# Editing a nanobody against a BrnT family toxin

The target is a BrnT family toxin from Jiella avicenniae.

Target sequence: MRFEWDDAKASGNFEKHGVAFVDAAQIFAGPILRVRDERNAYGEERFRAVGSVRGLVLVVIFTRRVEAIRIISAWKAGRNDRRRYDQILADRIDR

Starting nanobody, numbered sequentially along its chain: QVQLVESGGGLVQAGGSLRLSCAASGSTISKYLVGWYRQAPGKQREVVATSLGGGRTKYADSVKGRFTISRDNDKNTVDLQMNNLKPEDTADYYCRAIDQWDLDSEDSYWGQGTQVTVSS

All structures and binding outcomes here are computed predictions, not measurements.

## Round 1: Leu33Ile

Is Leu33Ile, in the binder's CDR1, favourable for binding? Yes, the predicted gain is large, and this becomes the working design.

Both side chains rest on target Pro31, while binder Arg96 gains a hydrogen bond to the backbone of target Ile93. Isoleucine branches nearer the backbone, which may seat the binder better.

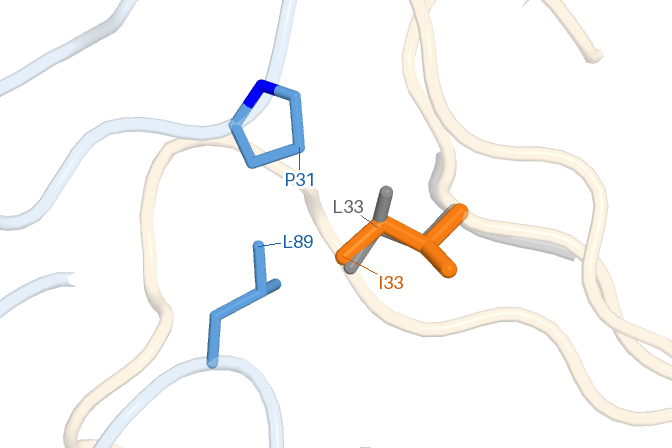
Leu33Ile, with the old side chain gray, the new one orange, and target Pro31 and Leu89 blue. Only one of the repeated predictions is pictured each time, with dashes for its possible hydrogen bonds; the text counts only contacts that most of the models share.

## Round 2: Gln100Leu and Leu103Phe

Would these CDR3 edits hurt the binder's grip? Yes, predicted binding weakens greatly, and both are dropped.

Binder Gln100 hydrogen-bonds to the backbone of target Ala29 and Ile32, and Leu103 lies against target Pro31, Ile32 and Leu89. After editing, the binder shifts: Leu100 meets target Leu33 and Leu89, and Phe103 meets target Arg34, Val35 and Phe47. A new salt bridge from binder Arg56 to target Asp86 apparently cannot compensate.

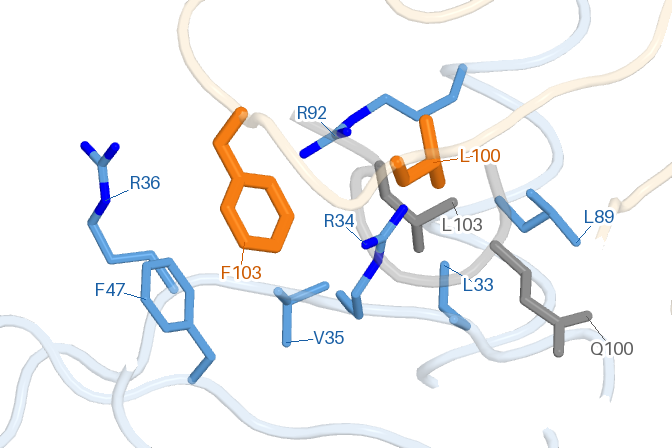
Gln100Leu and Leu103Phe near target Leu33, Arg34, Phe47 and Leu89, with the old binder laid onto the new pose.

## Round 3: Ile33Trp

Which way does affinity move with Ile33Trp? Sharply downward in the prediction, so isoleucine stays.

Binder Ile33 sits against target Pro31, but the variant cannot be placed reliably. The indole ring is probably too bulky here.

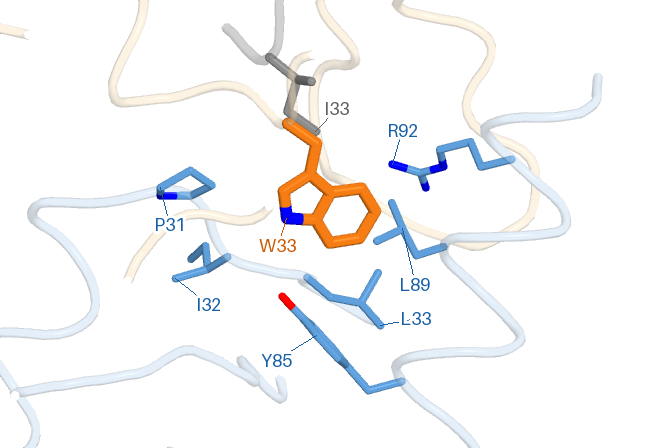
Ile33Trp near target Pro31, Tyr85 and Leu89.

## Round 4: Leu103Phe

Does Leu103Phe alone disrupt association? Yes, severe disruption is predicted, and the working design stands.

No dependable binding arrangement emerges. The nonpolar patch of target Pro31, Ile32 and Leu89 seems to suit leucine better than a rigid aromatic ring.

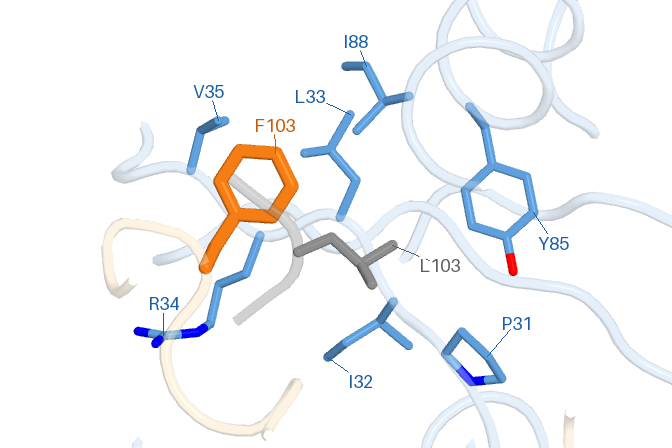
Leu103Phe, laid onto the earlier design's pose, near target Pro31, Ile32 and Leu33.

## Round 5: Gly53Phe, Arg96Gln and Asp107Glu

Are these edits favourable together? No, they are predicted to be highly unfavourable, and none is kept.

Beforehand, Gly53 in CDR2 grazes the target loop at Ala29 to Pro31, while CDR3's Arg96 and Asp107 hydrogen-bond with target Arg92. The variant's placement is uncertain, and no single edit can be blamed.

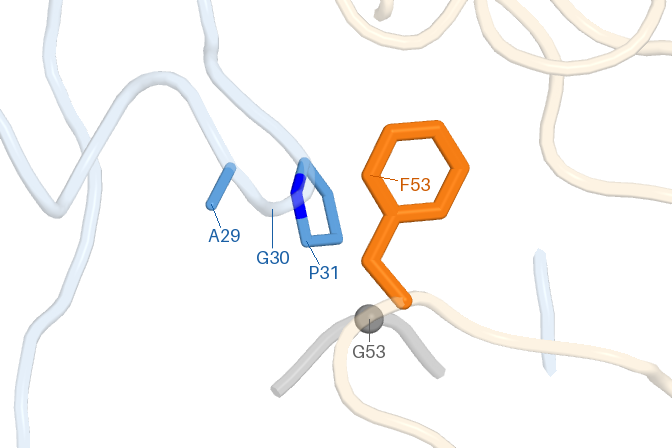
Gly53Phe beside target Ala29, Gly30 and Pro31.

## Round 6: Thr50Pro, Leu52Phe and Asp104Thr

Would this trio loosen the grip? No, binding is expected to hold steady, and the working design is unchanged.

In CDR2, position 50 still touches target Ile93, and Phe52 adds that residue to leucine's contacts with target Pro31 and Leu89. CDR3's position 104 remains peripheral. The added contact brings no evident net benefit.

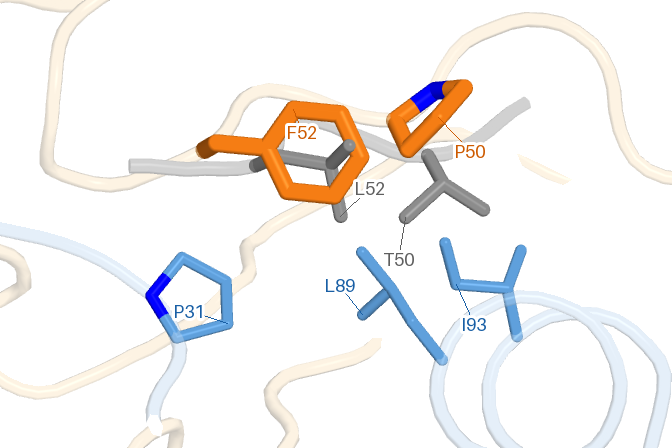
Thr50Pro and Leu52Phe with target Pro31, Leu89 and Ile93.

## Round 7: Asp102Asn and Asp104Leu

Where does affinity go with these CDR3 edits? Upward, by prediction, and both join the working design.

Position 102 only brushes target Ile32, before and after. Binder Asp104 hardly reaches the target, whereas Leu104 settles against target Leu33 and Ile88. Binder Tyr37 also gains packing against target Ile93. Covering nonpolar surface plausibly helps, though neither edit is tested alone.

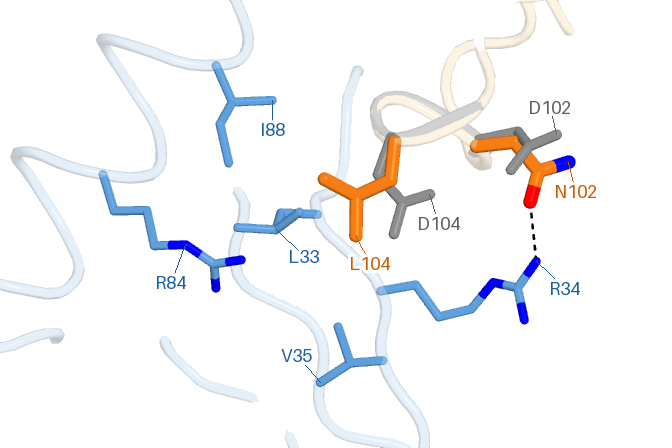
Asp102Asn and Asp104Leu near target Leu33, Arg34 and Ile88.

## Round 8: Trp101Asn

Does Trp101Asn in CDR3 disrupt association? Yes, modelled association is weaker, and the edit is set aside.

Tryptophan covers target Met1, Phe28, Ile32 and Ile69 and hydrogen-bonds with target Phe28 and Arg34. Asparagine scarcely reaches this surface, and binder Val47 loses contact with target Ile93. Giving up these contacts with nothing in return probably explains the decline.

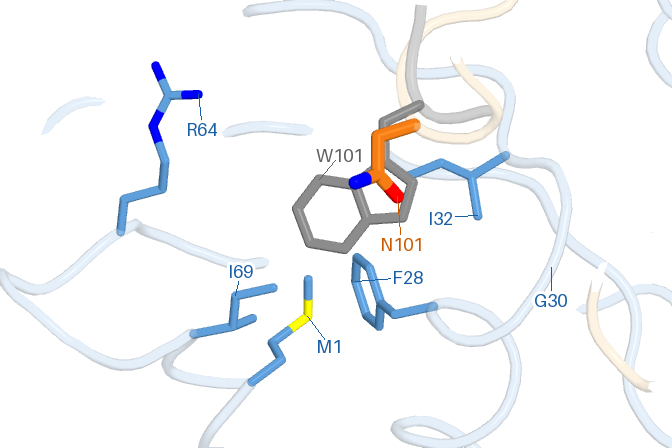
Trp101Asn with target Met1, Phe28, Ile32 and Ile69.

## Round 9: Gly54Asp, Gln100Ala and Trp101Gln

Is this combination favourable for binding? Yes, predicted binding improves, and all three edits are carried forward.

In CDR2, Asp54 reaches target Gly30, where glycine made little contact. Ala100 keeps only the backbone-to-backbone bond with target Ile32, Gln101 surrenders tryptophan's packing, and Leu104 leaves target Ile88. In exchange, binder Asn102 hydrogen-bonds to the backbone of target Arg34, and binder Leu103 pairs its backbone with target Ile32. Closer pairing along the target's backbone may outweigh the losses, but the credit belongs to the set.

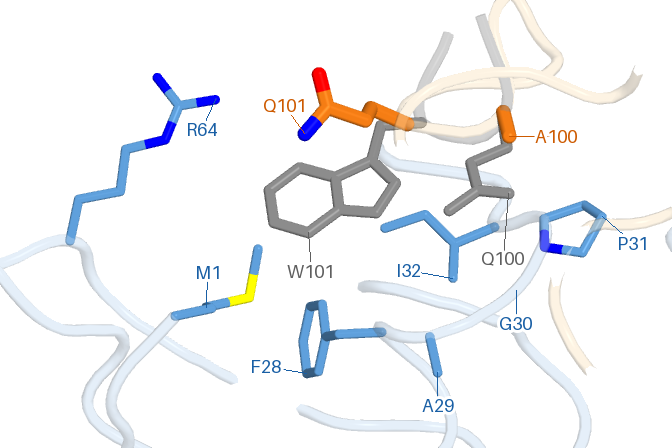
Gln100Ala and Trp101Gln near target Met1, Phe28, Pro31 and Ile32.

## Round 10: Gly53Lys, Leu104His and Ser105Pro

Would these edits hurt the grip? Yes, computed binding is far weaker, so they are discarded.

Binder Gly53 skims target Ala29, Leu104 touches target Leu33, and Ser105 has a backbone hydrogen bond to target Arg92. The variant has no trustworthy placement. Histidine is more polar than leucine, and proline restricts the backbone, so either could contribute, as could lysine's bulk.

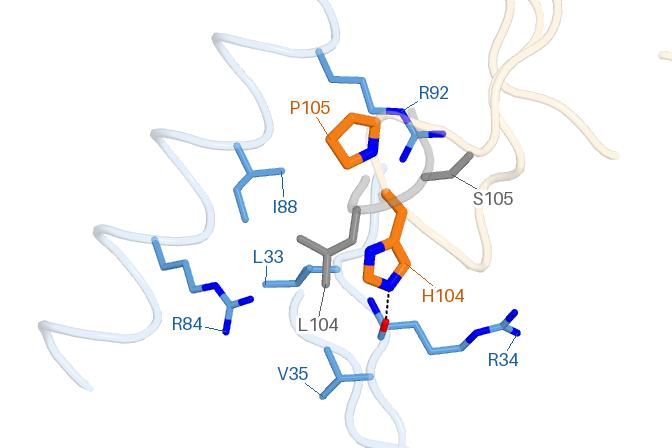
Leu104His and Ser105Pro near target Leu33, Ile88 and Arg92.

## Round 11: Arg56Asn, Leu103His and Ser105Ala

Which direction does affinity take with these three? Steeply downward in the model, and none is retained.

Binder Arg56 is marginal and Ser105 bonds through its backbone, but Leu103 nestles among target Pro31, Ile32, Leu33, Tyr85 and Leu89. A polar ring there is the likeliest cause, although the edits come together and the variant's structure is uncertain.

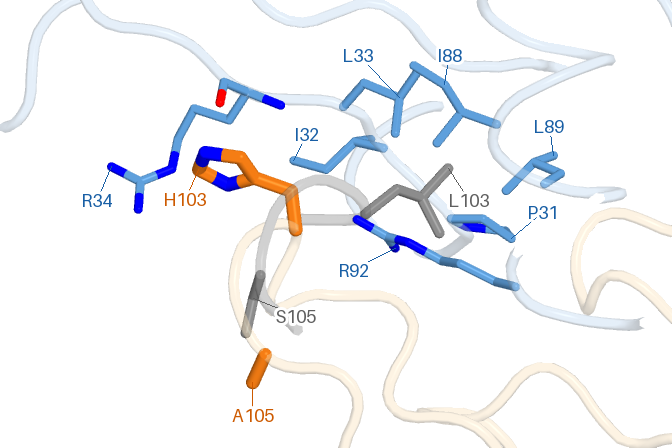
Leu103His and Ser105Ala near target Pro31, Leu33, Leu89 and Arg92.

## Round 12: Arg96Lys and Asn102Ile

Does this pair disrupt association? Yes, the predicted loss is large, and the working design stays.

Lysine preserves arginine's bonds to the backbone of target Arg92, Ile93 and Arg95. Isoleucine, lacking an amide, loses asparagine's bond to target Arg34. Binder Leu103 also loses its backbone bond with target Ile32 and some packing. This loosening probably outweighs new hydrogen bonds from binder Gln101.

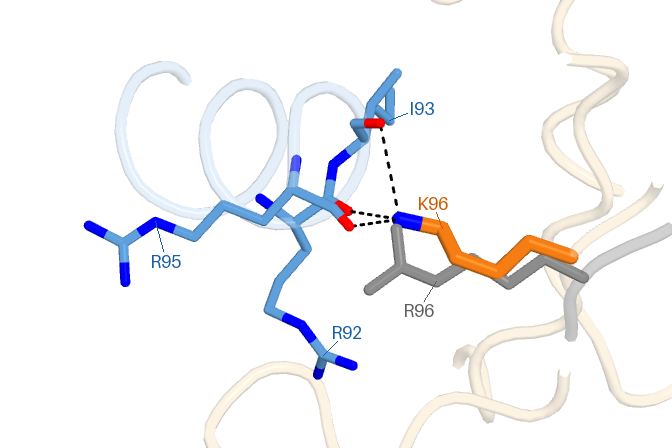
Arg96Lys with target Arg92, Ile93 and Arg95.

## Round 13: Ile33Pro

Is Ile33Pro a favourable edit? No, predicted binding is far worse, and isoleucine remains.

Proline still touches target Pro31, but binder Leu52 moves from there to target Leu89, and binder Asp54 from target Gly30 to Ser52. Proline may distort the neighbouring loops, though the contacts do not explain so large a loss.

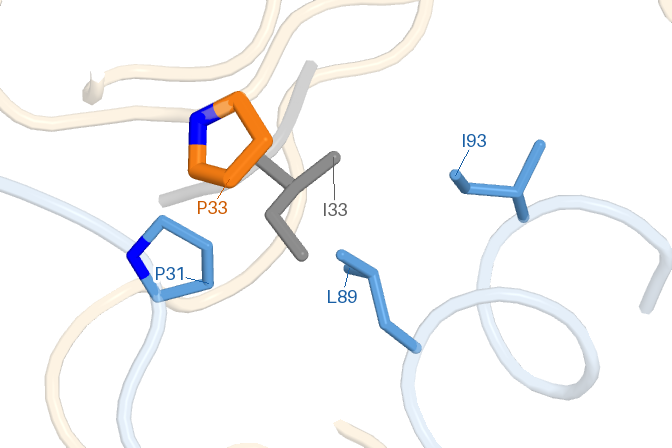
Ile33Pro near target Pro31, Leu89 and Ile93.

## Round 14: Arg56Lys, Glu106Trp and Ser108Asp

Would this variant weaken the binder's hold? Yes, weaker binding is expected, and it is passed over.

Binder positions 56 and 106 stay at the fringe. Asp108 turns a glancing contact into a salt bridge with target Arg92, but binder Arg96 loses its bond to target Arg95. A charge pair at the rim may be worth little.

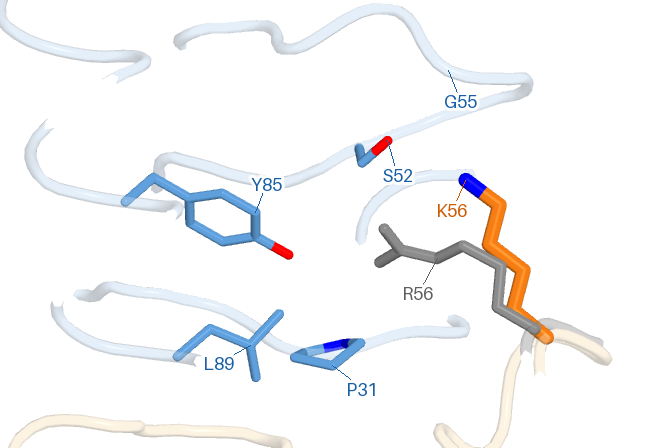
Arg56Lys near target Ser52, Gly55 and Tyr85.

## Round 15: Gly53Lys

How does affinity move with Gly53Lys alone? It is predicted to fall, so glycine is kept.

Glycine merely skims target Ala29. Lysine presses against target Ala29 and Gly30, while binder Leu52 loses target Pro31, suggesting that the added bulk displaces a useful neighbour.

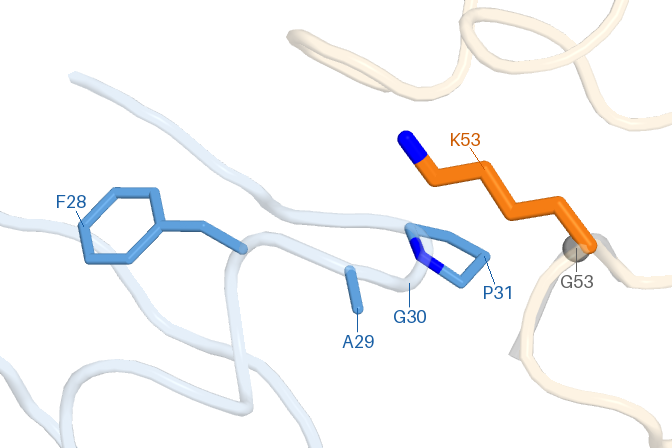
Gly53Lys beside target Ala29, Gly30 and Pro31.

## Round 16: Leu52Ile, Ala100Thr and Asp107Pro

Do these edits disrupt association? Yes, computed association weakens, and they are not adopted.

Binder Ile52 keeps contact with target Pro31, which Thr100 now also touches. However, Pro107 loses the backbone hydrogen bond to target Arg92, and binder Asp54 leaves target Gly30. Those losses may outweigh the added packing.

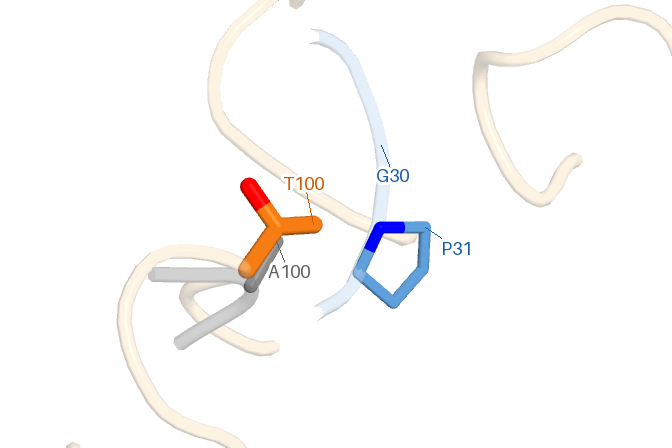
Ala100Thr beside target Gly30 and Pro31.

## The resulting design

The best design is that of round 9, predicted to bind far better than the start, with a confidently modelled interface. It carries Leu33Ile, Gly54Asp, Gln100Ala, Trp101Gln, Asp102Asn and Asp104Leu.

Final sequence: QVQLVESGGGLVQAGGSLRLSCAASGSTISKYIVGWYRQAPGKQREVVATSLGDGRTKYADSVKGRFTISRDNDKNTVDLQMNNLKPEDTADYYCRAIDAQNLLSEDSYWGQGTQVTVSS

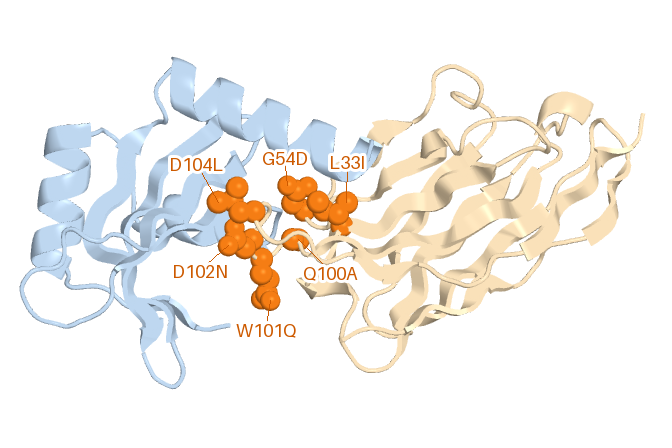
The final complex, with the target pale blue, the binder pale orange and side chains that differ from the start as orange spheres.

## What this target wants

The predictions favour medium-sized aliphatic side chains around target Pro31 and Leu33: isoleucine at binder position 33 and leucine at 103, with leucines at 52 and 104 alongside. Binder Val47, Thr50 and Ile98 cover target Ile93.

They also favour hydrogen bonds to the target's backbone. Binder Ala100 and Leu103 pair with target Ile32, the amide of Asn102 reaches target Arg34, and Tyr37 and Arg96 hold the target's C-terminal end. The backbones of binder Ser105 and Asp107 also engage target Arg92.

The predictions disfavour tryptophan or proline at binder position 33, phenylalanine at 103 and lysine in place of Gly53. Histidine at 103 and proline at 105 or 107 are suspect, though seen only in combinations. Binder Trp101 appears dispensable only when other contacts make up for it.